Q: The target is a thioesterase II family protein from Bacillota: MLLFCLPYAGGSETTYYQWDHYLNQSINLCPVSLKGRGKRFNEPFYECLEDAIEDIFESIKDKLKENEYAIFGHSMGSLLAYELYYKIKKMGFHQPKHIFFSGYRSPEMKKKEIIYNLPNKQFKEKIIELGGIPEELVNNDDLFDVFIPVLKSDIKIVETYKYKEREDKISCGISVLNGLNDNITLENLMSWKKHTDKSFQLHHFEGNHFFINHNAENIVSLINQTLAAEKENENQKQMLFKSFF

The starting design is a 69-residue minibinder: MTRAEKMLKTLKEIEFTQEDLEDIAEQLGITVEEVKEIIDGEEPTEDSYLVFWAYFQALFAKFGADLQY

Predicted starting complex, target first:
Amino acid sequence: MLLFCLPYAGGSETTYYQWDHYLNQSINLCPVSLKGRGKRFNEPFYECLEDAIEDIFESIKDKLKENEYAIFGHSMGSLLAYELYYKIKKMGFHQPKHIFFSGYRSPEMKKKEIIYNLPNKQFKEKIIELGGIPEELVNNDDLFDVFIPVLKSDIKIVETYKYKEREDKISCGISVLNGLNDNITLENLMSWKKHTDKSFQLHHFEGNHFFINHNAENIVSLINQTLAAEKENENQKQMLFKSFF
Amino acid sequence: MTRAEKMLKTLKEIEFTQEDLEDIAEQLGITVEEVKEIIDGEEPTEDSYLVFWAYFQALFAKFGADLQY
Repeated sequence: MLLFCLPYAGGSETTYYQWDHYLNQSINLCPVSLKGRGKRFNEPFYECLEDAIEDIFESIKDKLKENEYAIFGHSMGSLLAYELYYKIKKMGFHQPKHIFFSGYRSPEMKKKEIIYNLPNKQFKEKIIELGGIPEELVNNDDLFDVFIPVLKSDIKIVETYKYKEREDKISCGISVLNGLNDNITLENLMSWKKHTDKSFQLHHFEGNHFFINHNAENIVSLINQTLAAEKENENQKQMLFKSFF
Repeated sequence: MTRAEKMLKTLKEIEFTQEDLEDIAEQLGITVEEVKEIIDGEEPTEDSYLVFWAYFQALFAKFGADLQY
């Protein structure tokens, strides 16, 4: 089984590299590389979420044909995971076994503030205010000139995303993960439940919005247990089917 | 100067703590000495891009943030 992992805004495939130490041997880690960062540093940025989804789908589609898989996304990566599900379905590929949505509200909920188009100085000040990076580090203009364009691009695709209501729900179980000290309300987390016609679970971890960076072993333990339970339920359905026929 | 050349120049100018280098090395599954060798390289490489992003990943891990993107 493959586990495709999608990063938060400004993040890269490296976010998930340590998870390989904790994953069951039956689960192969597949961190997704995005344009403008990590291995793909020199590629042009995405203009909108649809461009990102097309690129992600093209990068994974050959693996989808021959493998069972699950999808994990954190923050922006949760929004990408949601839209990727429907892209895969539209293209006629088989569905994931499970989707993990971490640190994000359900996709119909609008972002109240628009910051991606602020001039660079005001944008840096806003990111510092939101607690992204200490001000003493942000006083290195050369450092931020390399990083800020990818963060602005990712924030742009999130802030300009237009939710389109769909008639069909996600046809697999979903799990929602959040930090105890993140400011996403329980109501906003529970809003994910309406997007599946299968199982829904909600899990909390110690930490703020970046709890994912401090809880690798505990998060991967949940993933291992969840995917093992999906496999066991599938085996029991097959045995029950054989018992009746 | 290309964005990649600026990235490498910036990596050479950062005063990394030992903890910073250890965090980068752990993320990438390499040694601290290999991290230093990548930073000391003359040209930007895929490895130097990964060192750069591992550094920013480690920064977000050390500091609280309300950046919900």

Where do they meet?

A: The binder's first and fourth helices lie against target residues including F41, L143, V146 and F147, while its tail reaches toward the target's S75 and H209. All structures and outcomes here are predictions, with no experiment behind them.

Q: How would Y to R at position 49, Y to L at 55 and A to V at 65 change the binder's engagement?

A: They weaken predicted engagement, so the start remains the working design. In the fourth helix, R49 still meets target F41 but loses the hydrogen bond to N42, and L55 gives up a faint contact with target L143. In the tail, V65 loses alanine's packing against target G132 and F210. No single replacement can take the blame.

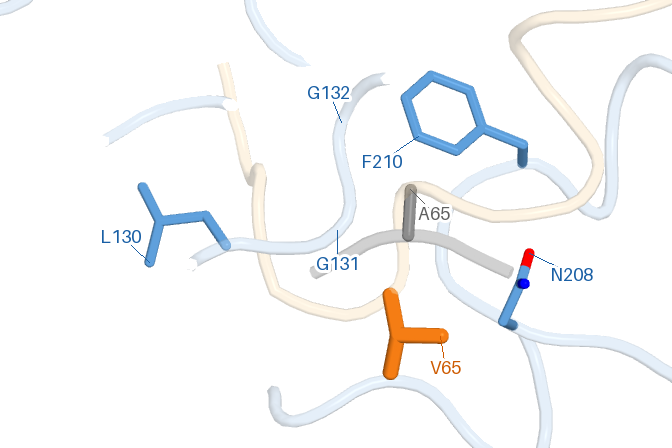
A to V at position 65 near target G132 and F210, with the old side chain gray, the new one orange and target residues blue. Only one of the repeated predictions is pictured each time, with dashes for its possible hydrogen bonds; the text counts only contacts that most of the models share.

Q: True or false: Y to N at position 49 with Q to I at 68 makes a weaker binder.

A: True, it is predicted to be weaker, and neither is kept. N49 lacks the hydrogen bond to target N42, and I68 trades one with target D182 for packing against N183 and I184. The losses may matter only in combination or in this setting.

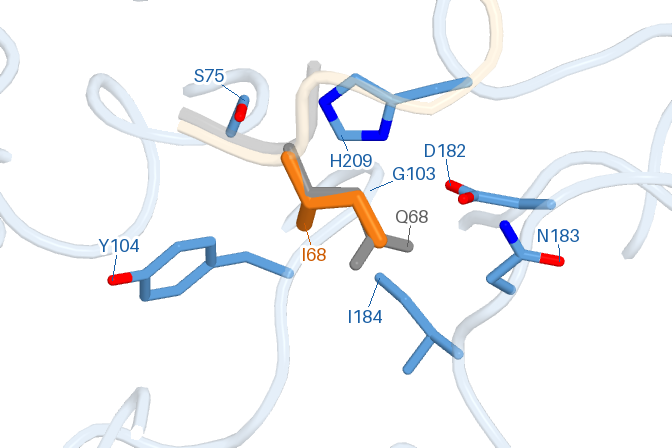
Q to I at position 68, with target D182, N183, I184 and H209.

Q: Rate K to I at position 9, E to D at 13 and L to A at 50 as positive, negative or null for affinity.

A: Negative, by prediction, so they are dropped. The first helix loses both K9's salt bridge to target D142 and E13's like-charge approach to it. A50 is too short to rest against target G38 and K39 as leucine does. The losses plausibly outweigh any relief from repulsion.

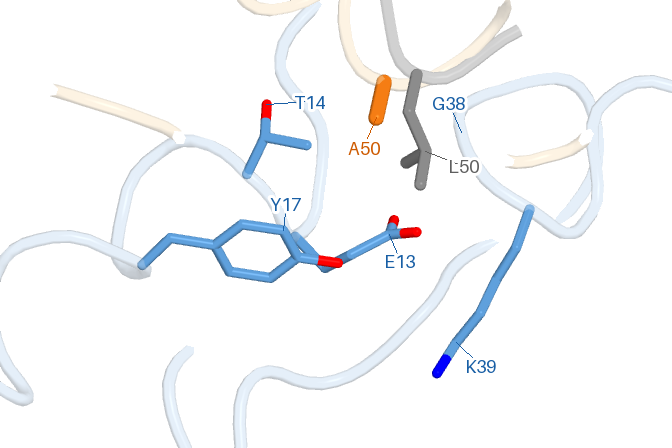
L to A at position 50, with target T14, G38 and K39.

Q: Take L to Y at position 50: keep or toss, binding-wise?

A: Either. Modelled binding is about the same, and leucine stays. Tyrosine preserves the contacts with target G38 and K39 and adds hydrogen bonds to target E13 and Y17. Packing lost elsewhere, including binder L28 against target Y17, may offset the gain.

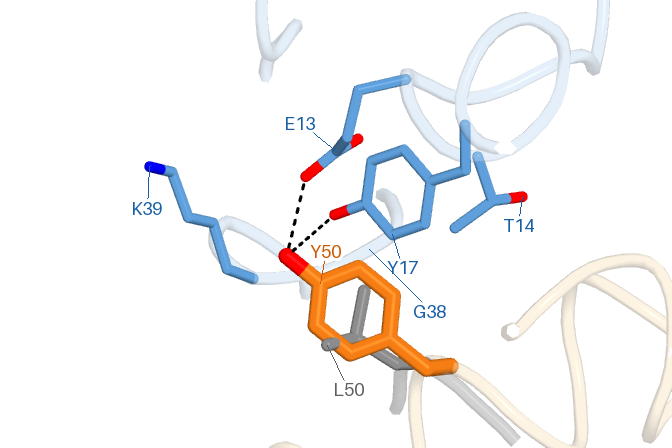
L to Y at position 50, with target E13, Y17, G38 and K39.

Q: Verdict on R to L at position 3 with L to S at 67?

A: Neutral in the predictions, and not carried forward. In the first helix, R3 hydrogen-bonds to the target backbone at G36, F41 and V146, whereas leucine offers only packing, against target F41 and P149. Position 67 loses its backbone bond to target H209. The contacts do not explain why this costs so little.

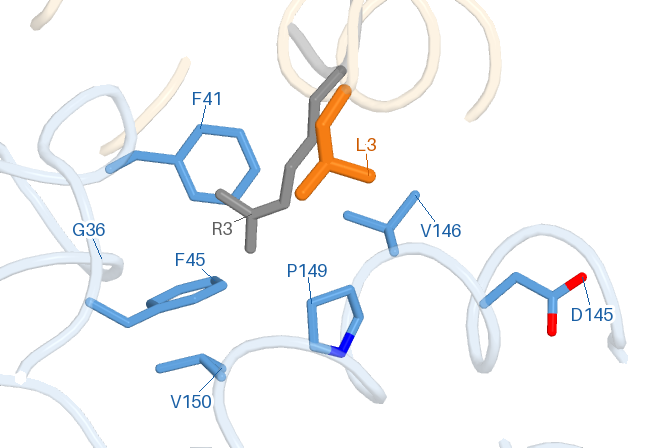
R to L at position 3, with target G36, F41, V146 and P149.

Q: How would W to L at position 53 and D to F at 66 change engagement?

A: They weaken predicted engagement greatly and are discarded. From the fourth helix, W53 bonds to the backbone of target G10 and touches G11, S12, R37, F41 and V150; leucine retains only R37. In the tail, F66 lies against target D182 and N183 but loses a backbone bond to L130. Either replacement could be responsible.

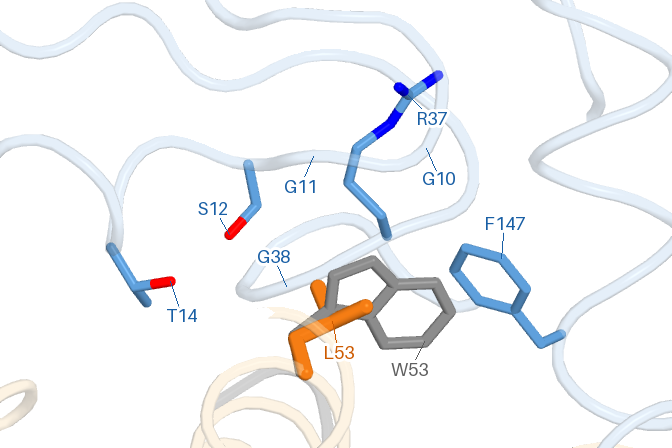
W to L at position 53, with target G10, S12 and R37.

Q: True or false: E to I at position 46 with F to S at 63 makes a weaker binder.

A: False, predicted binding strengthens, and both enter the working design. These fourth-helix positions keep their respective target partners, K39 and P134. The tail shifts, however: A65 gains a backbone bond to target N208, and D66 moves its backbone bond from target L130 to G131. A smaller residue at 63 may let the tail settle, though neither replacement is isolated here.

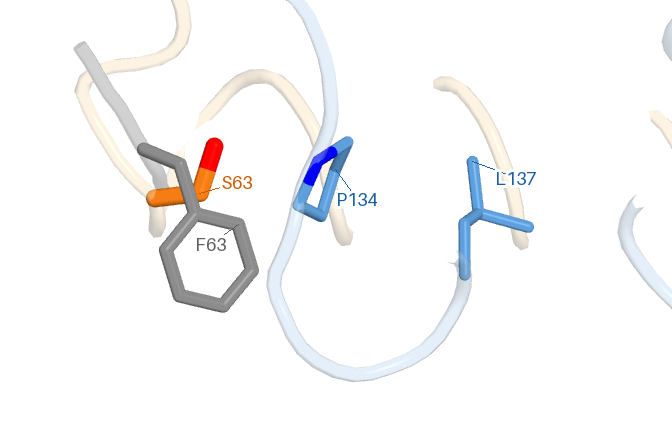
F to S at position 63, with target P134 and L137.

Q: How do A to Y at position 54 and G to T at 64 rate for affinity?

A: Negative, according to the predictions, so the working design stands. Y54 merely grazes target T14, as alanine does. T64 loses glycine's backbone bond to target N208, and the tail's newly gained bonds vanish too. Glycine may allow a turn that branched threonine resists.

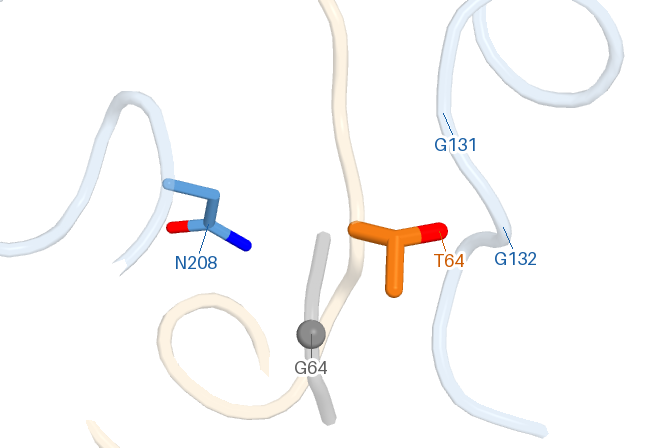
G to T at position 64, with target G131, G132 and N208.

Q: What about Q to I at position 27: keep or toss?

A: Keep; predicted binding improves, and I27 joins the working design. In the second helix, both side chains only skim target T14, Y17 and Q18, and binder Q57 even loses a hydrogen bond to target T15. The gain belongs to this replacement, but the contacts do not explain it.

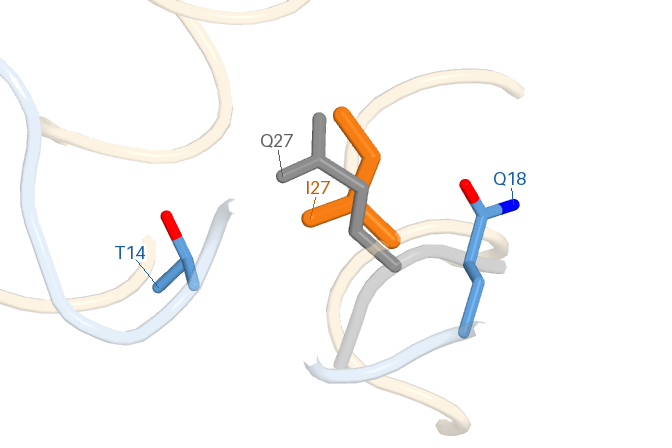
Q to I at position 27, with target T14 and Q18.

Q: Verdict on T to I at position 10, A to I at 54 and D to L at 66?

A: Detrimental to computed binding, so none stays. I10 keeps threonine's contacts with target D142 and L143, and I54 gains packing against target T14. L66, though, loses aspartate's contact with target N208 and its hydrogen bond to the H209 backbone. A loosened tail is a plausible cause.

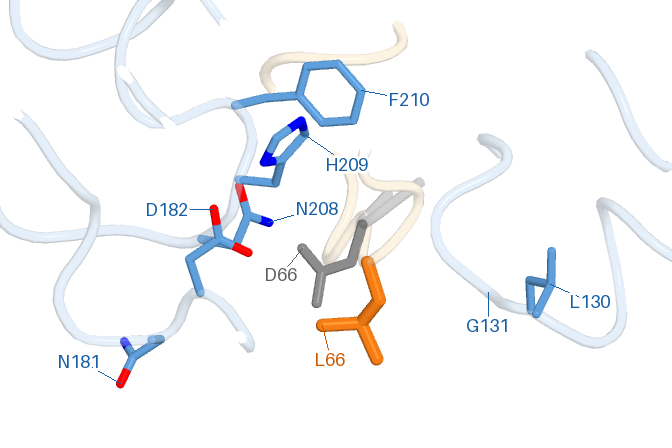
D to L at position 66, with target D182, N208 and H209.

Q: How would E to D at position 26 and A to G at 54 change engagement?

A: They leave predicted engagement about the same and are not adopted. Before and after, position 26 only brushes target Q18, and position 54 target T14, so shortening them probably sacrifices little.

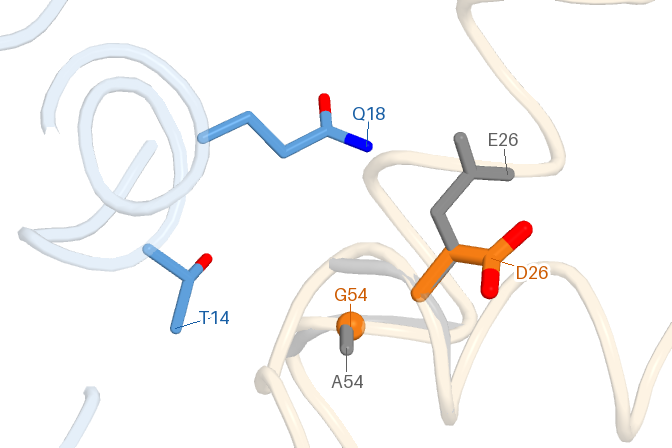
E to D at position 26 and A to G at 54, with target T14 and Q18.

Q: True or false: Y to L at position 49 with Q to E at 57 makes a weaker binder.

A: True, it is predicted to be far weaker, and both are dropped. L49 holds target F41 but cannot bond to N42. In the same helix, E57 keeps the hydrogen bond to target T14 but loses the one to the T15 backbone. Glutamate lacks glutamine's amide donor and brings a charge into the interface, which may be costly, although the two effects are not separated.

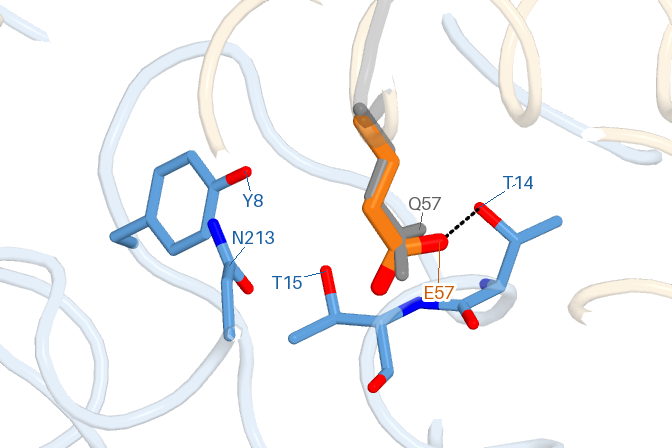
Q to E at position 57, with target T14 and T15.

Q: Rate W to A at position 53, F to Y at 56 and F to I at 60 for affinity.

A: Positive, the predictions say, and all three enter the working design. A53 gives up tryptophan's broad packing and just skims target S12 and T14. Y56 retains target L137 and F147 but loses L143, while I60 keeps target P134 and trades I133 and L137 for F210. Meanwhile, binder F52 gains target F41 and F147, and binder I14 reaches target L143. The hydrophobic face seems to repack as a whole, so alanine alone cannot be credited.

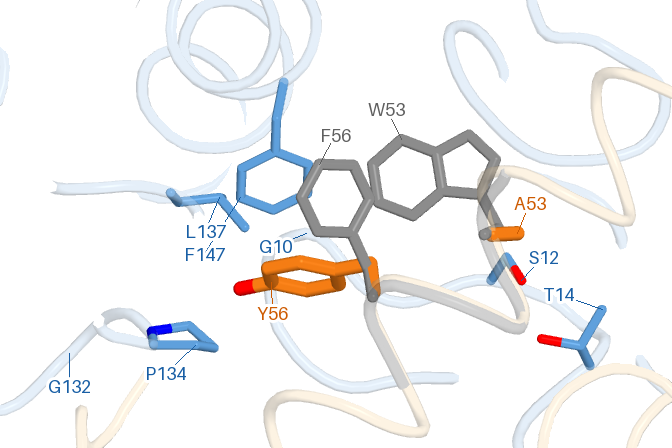
W to A at position 53 and F to Y at 56, with target S12, L137 and F147.

Q: Take Y to N at position 49 with Y to I at 56: keep or toss?

A: Either. Expected binding hardly moves, and the working design is unchanged. I56 still meets target L137 and F147, and N49 still meets target F41. The bond to target N42 goes, which suggests it is dispensable here.

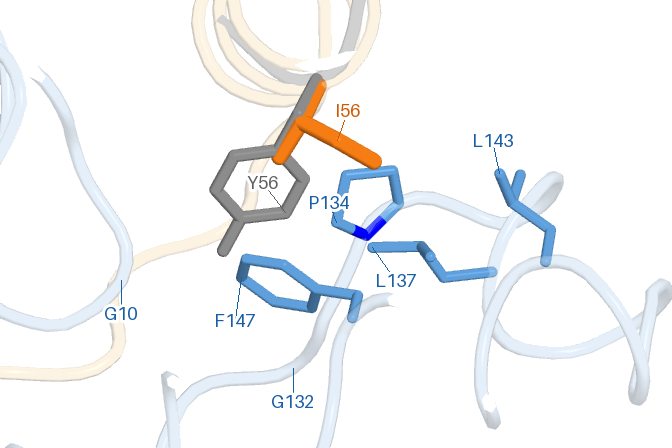
Y to I at position 56, with target L137 and F147.

Q: Verdict on I to E at position 46 with Y to I at 56?

A: Neutral for predicted binding, so neither is adopted. Either residue at 46 rests against target K39, and I56 adds target L143 to L137 and F147. This greasy patch seems to accept a branched side chain as readily as a ring.

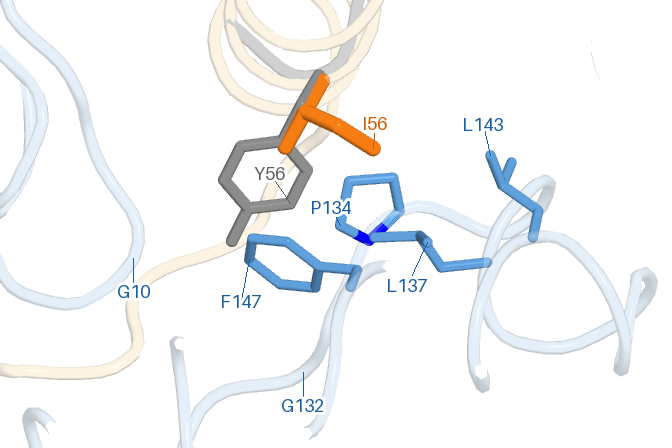
Y to I at position 56, with target L137, L143 and F147.

Q: How would T to V at position 10 change engagement?

A: Modelled engagement is essentially unchanged, and threonine stays. The two similarly shaped side chains both lie against target D142 and L143, so the hydroxyl appears to add little.

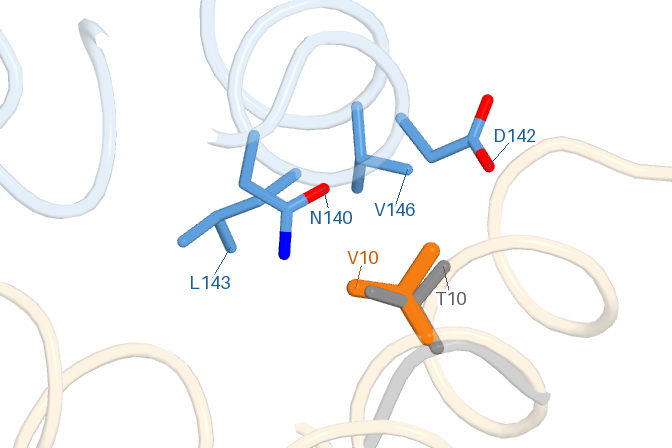
T to V at position 10, with target D142 and L143.

Q: True or false: Y to W at position 49, Q to R at 57 and D to P at 66 make a weaker binder.

A: True, predicted binding weakens, and they are set aside. W49 touches target K39, F41 and N42 without tyrosine's hydrogen bond, and R57 bonds to target Q18 and the backbone of T14 and T15. P66 loses aspartate's bonds to target G131 and H209 and its contact with N208. Proline has neither a backbone NH nor a polar side chain, so it may unseat the tail.

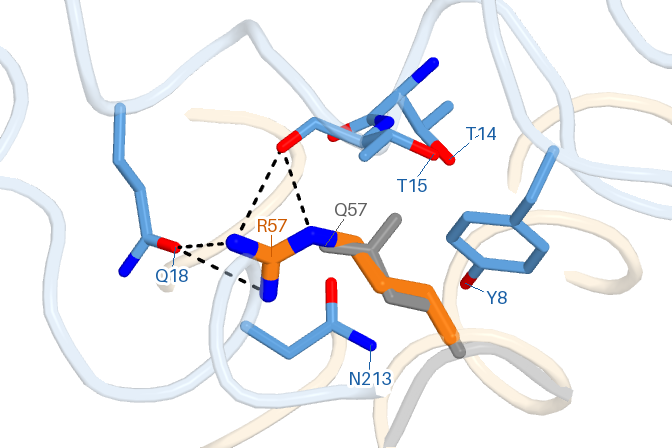
Q to R at position 57, with target T14, T15 and Q18.

Q: Rate Y to I at position 56, Q to I at 68 and Y to F at 69 for affinity.

A: Null, as far as the predictions go, and none is kept. I56 again adds target L143, while I68 loses its hold on target D182 and H209. F69 lacks the hydroxyl that bonds to target E159, but keeps the backbone bonds to target S75 and M76 and nestles among A9, I127, L151 and I155. New nonpolar packing may make up for the lost polar contacts.

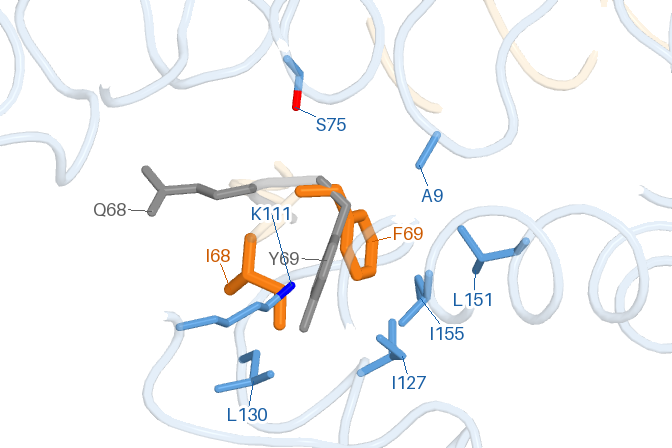
Y to F at position 69 and Q to I at 68, with target S75, K111, L151 and I155.

Q: Which design comes out best overall?

A: The working design from step 13: MTRAEKMLKTLKEIEFTQEDLEDIAEILGITVEEVKEIIDGEEPTIDSYLVFAAYYQALIAKSGADLQY

It differs from the start by carrying I27, I46, A53, Y56, I60 and S63. It is predicted to bind far better, and its interface is modelled with confidence.

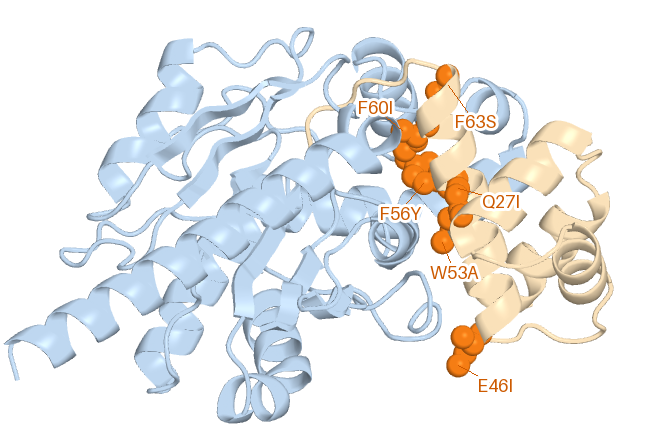
The whole final complex, with the target pale blue, the binder pale orange and side chains that differ from the start as orange spheres.

Q: So what does this target want from a binder?

A: The predictions favor a hydrophobic fourth-helix face, with F52 against target F41, L143, V146 and F147, a ring or isoleucine at 56 against target L137 and F147, and I60 against target P134 and F210. Small A53 is favored together with Y56 and I60, as is S63 together with I46, while I27 helps on its own. In the first helix, M7 covers target F41 and V146 and K6 pairs with target D145, though neither is varied.

They also favor neutral, polar glutamine at 57 beside target T14 and T15, and a tail held by hydrogen bonds, with glycine at 64, alanine at 65, aspartate at 66 and an aromatic residue at 69 near target S75. Avoid a charge at 57, extra bulk at 64 or 65, and nonpolar residues at 66. Every variant with one of these is predicted to bind worse, although each carries other replacements too.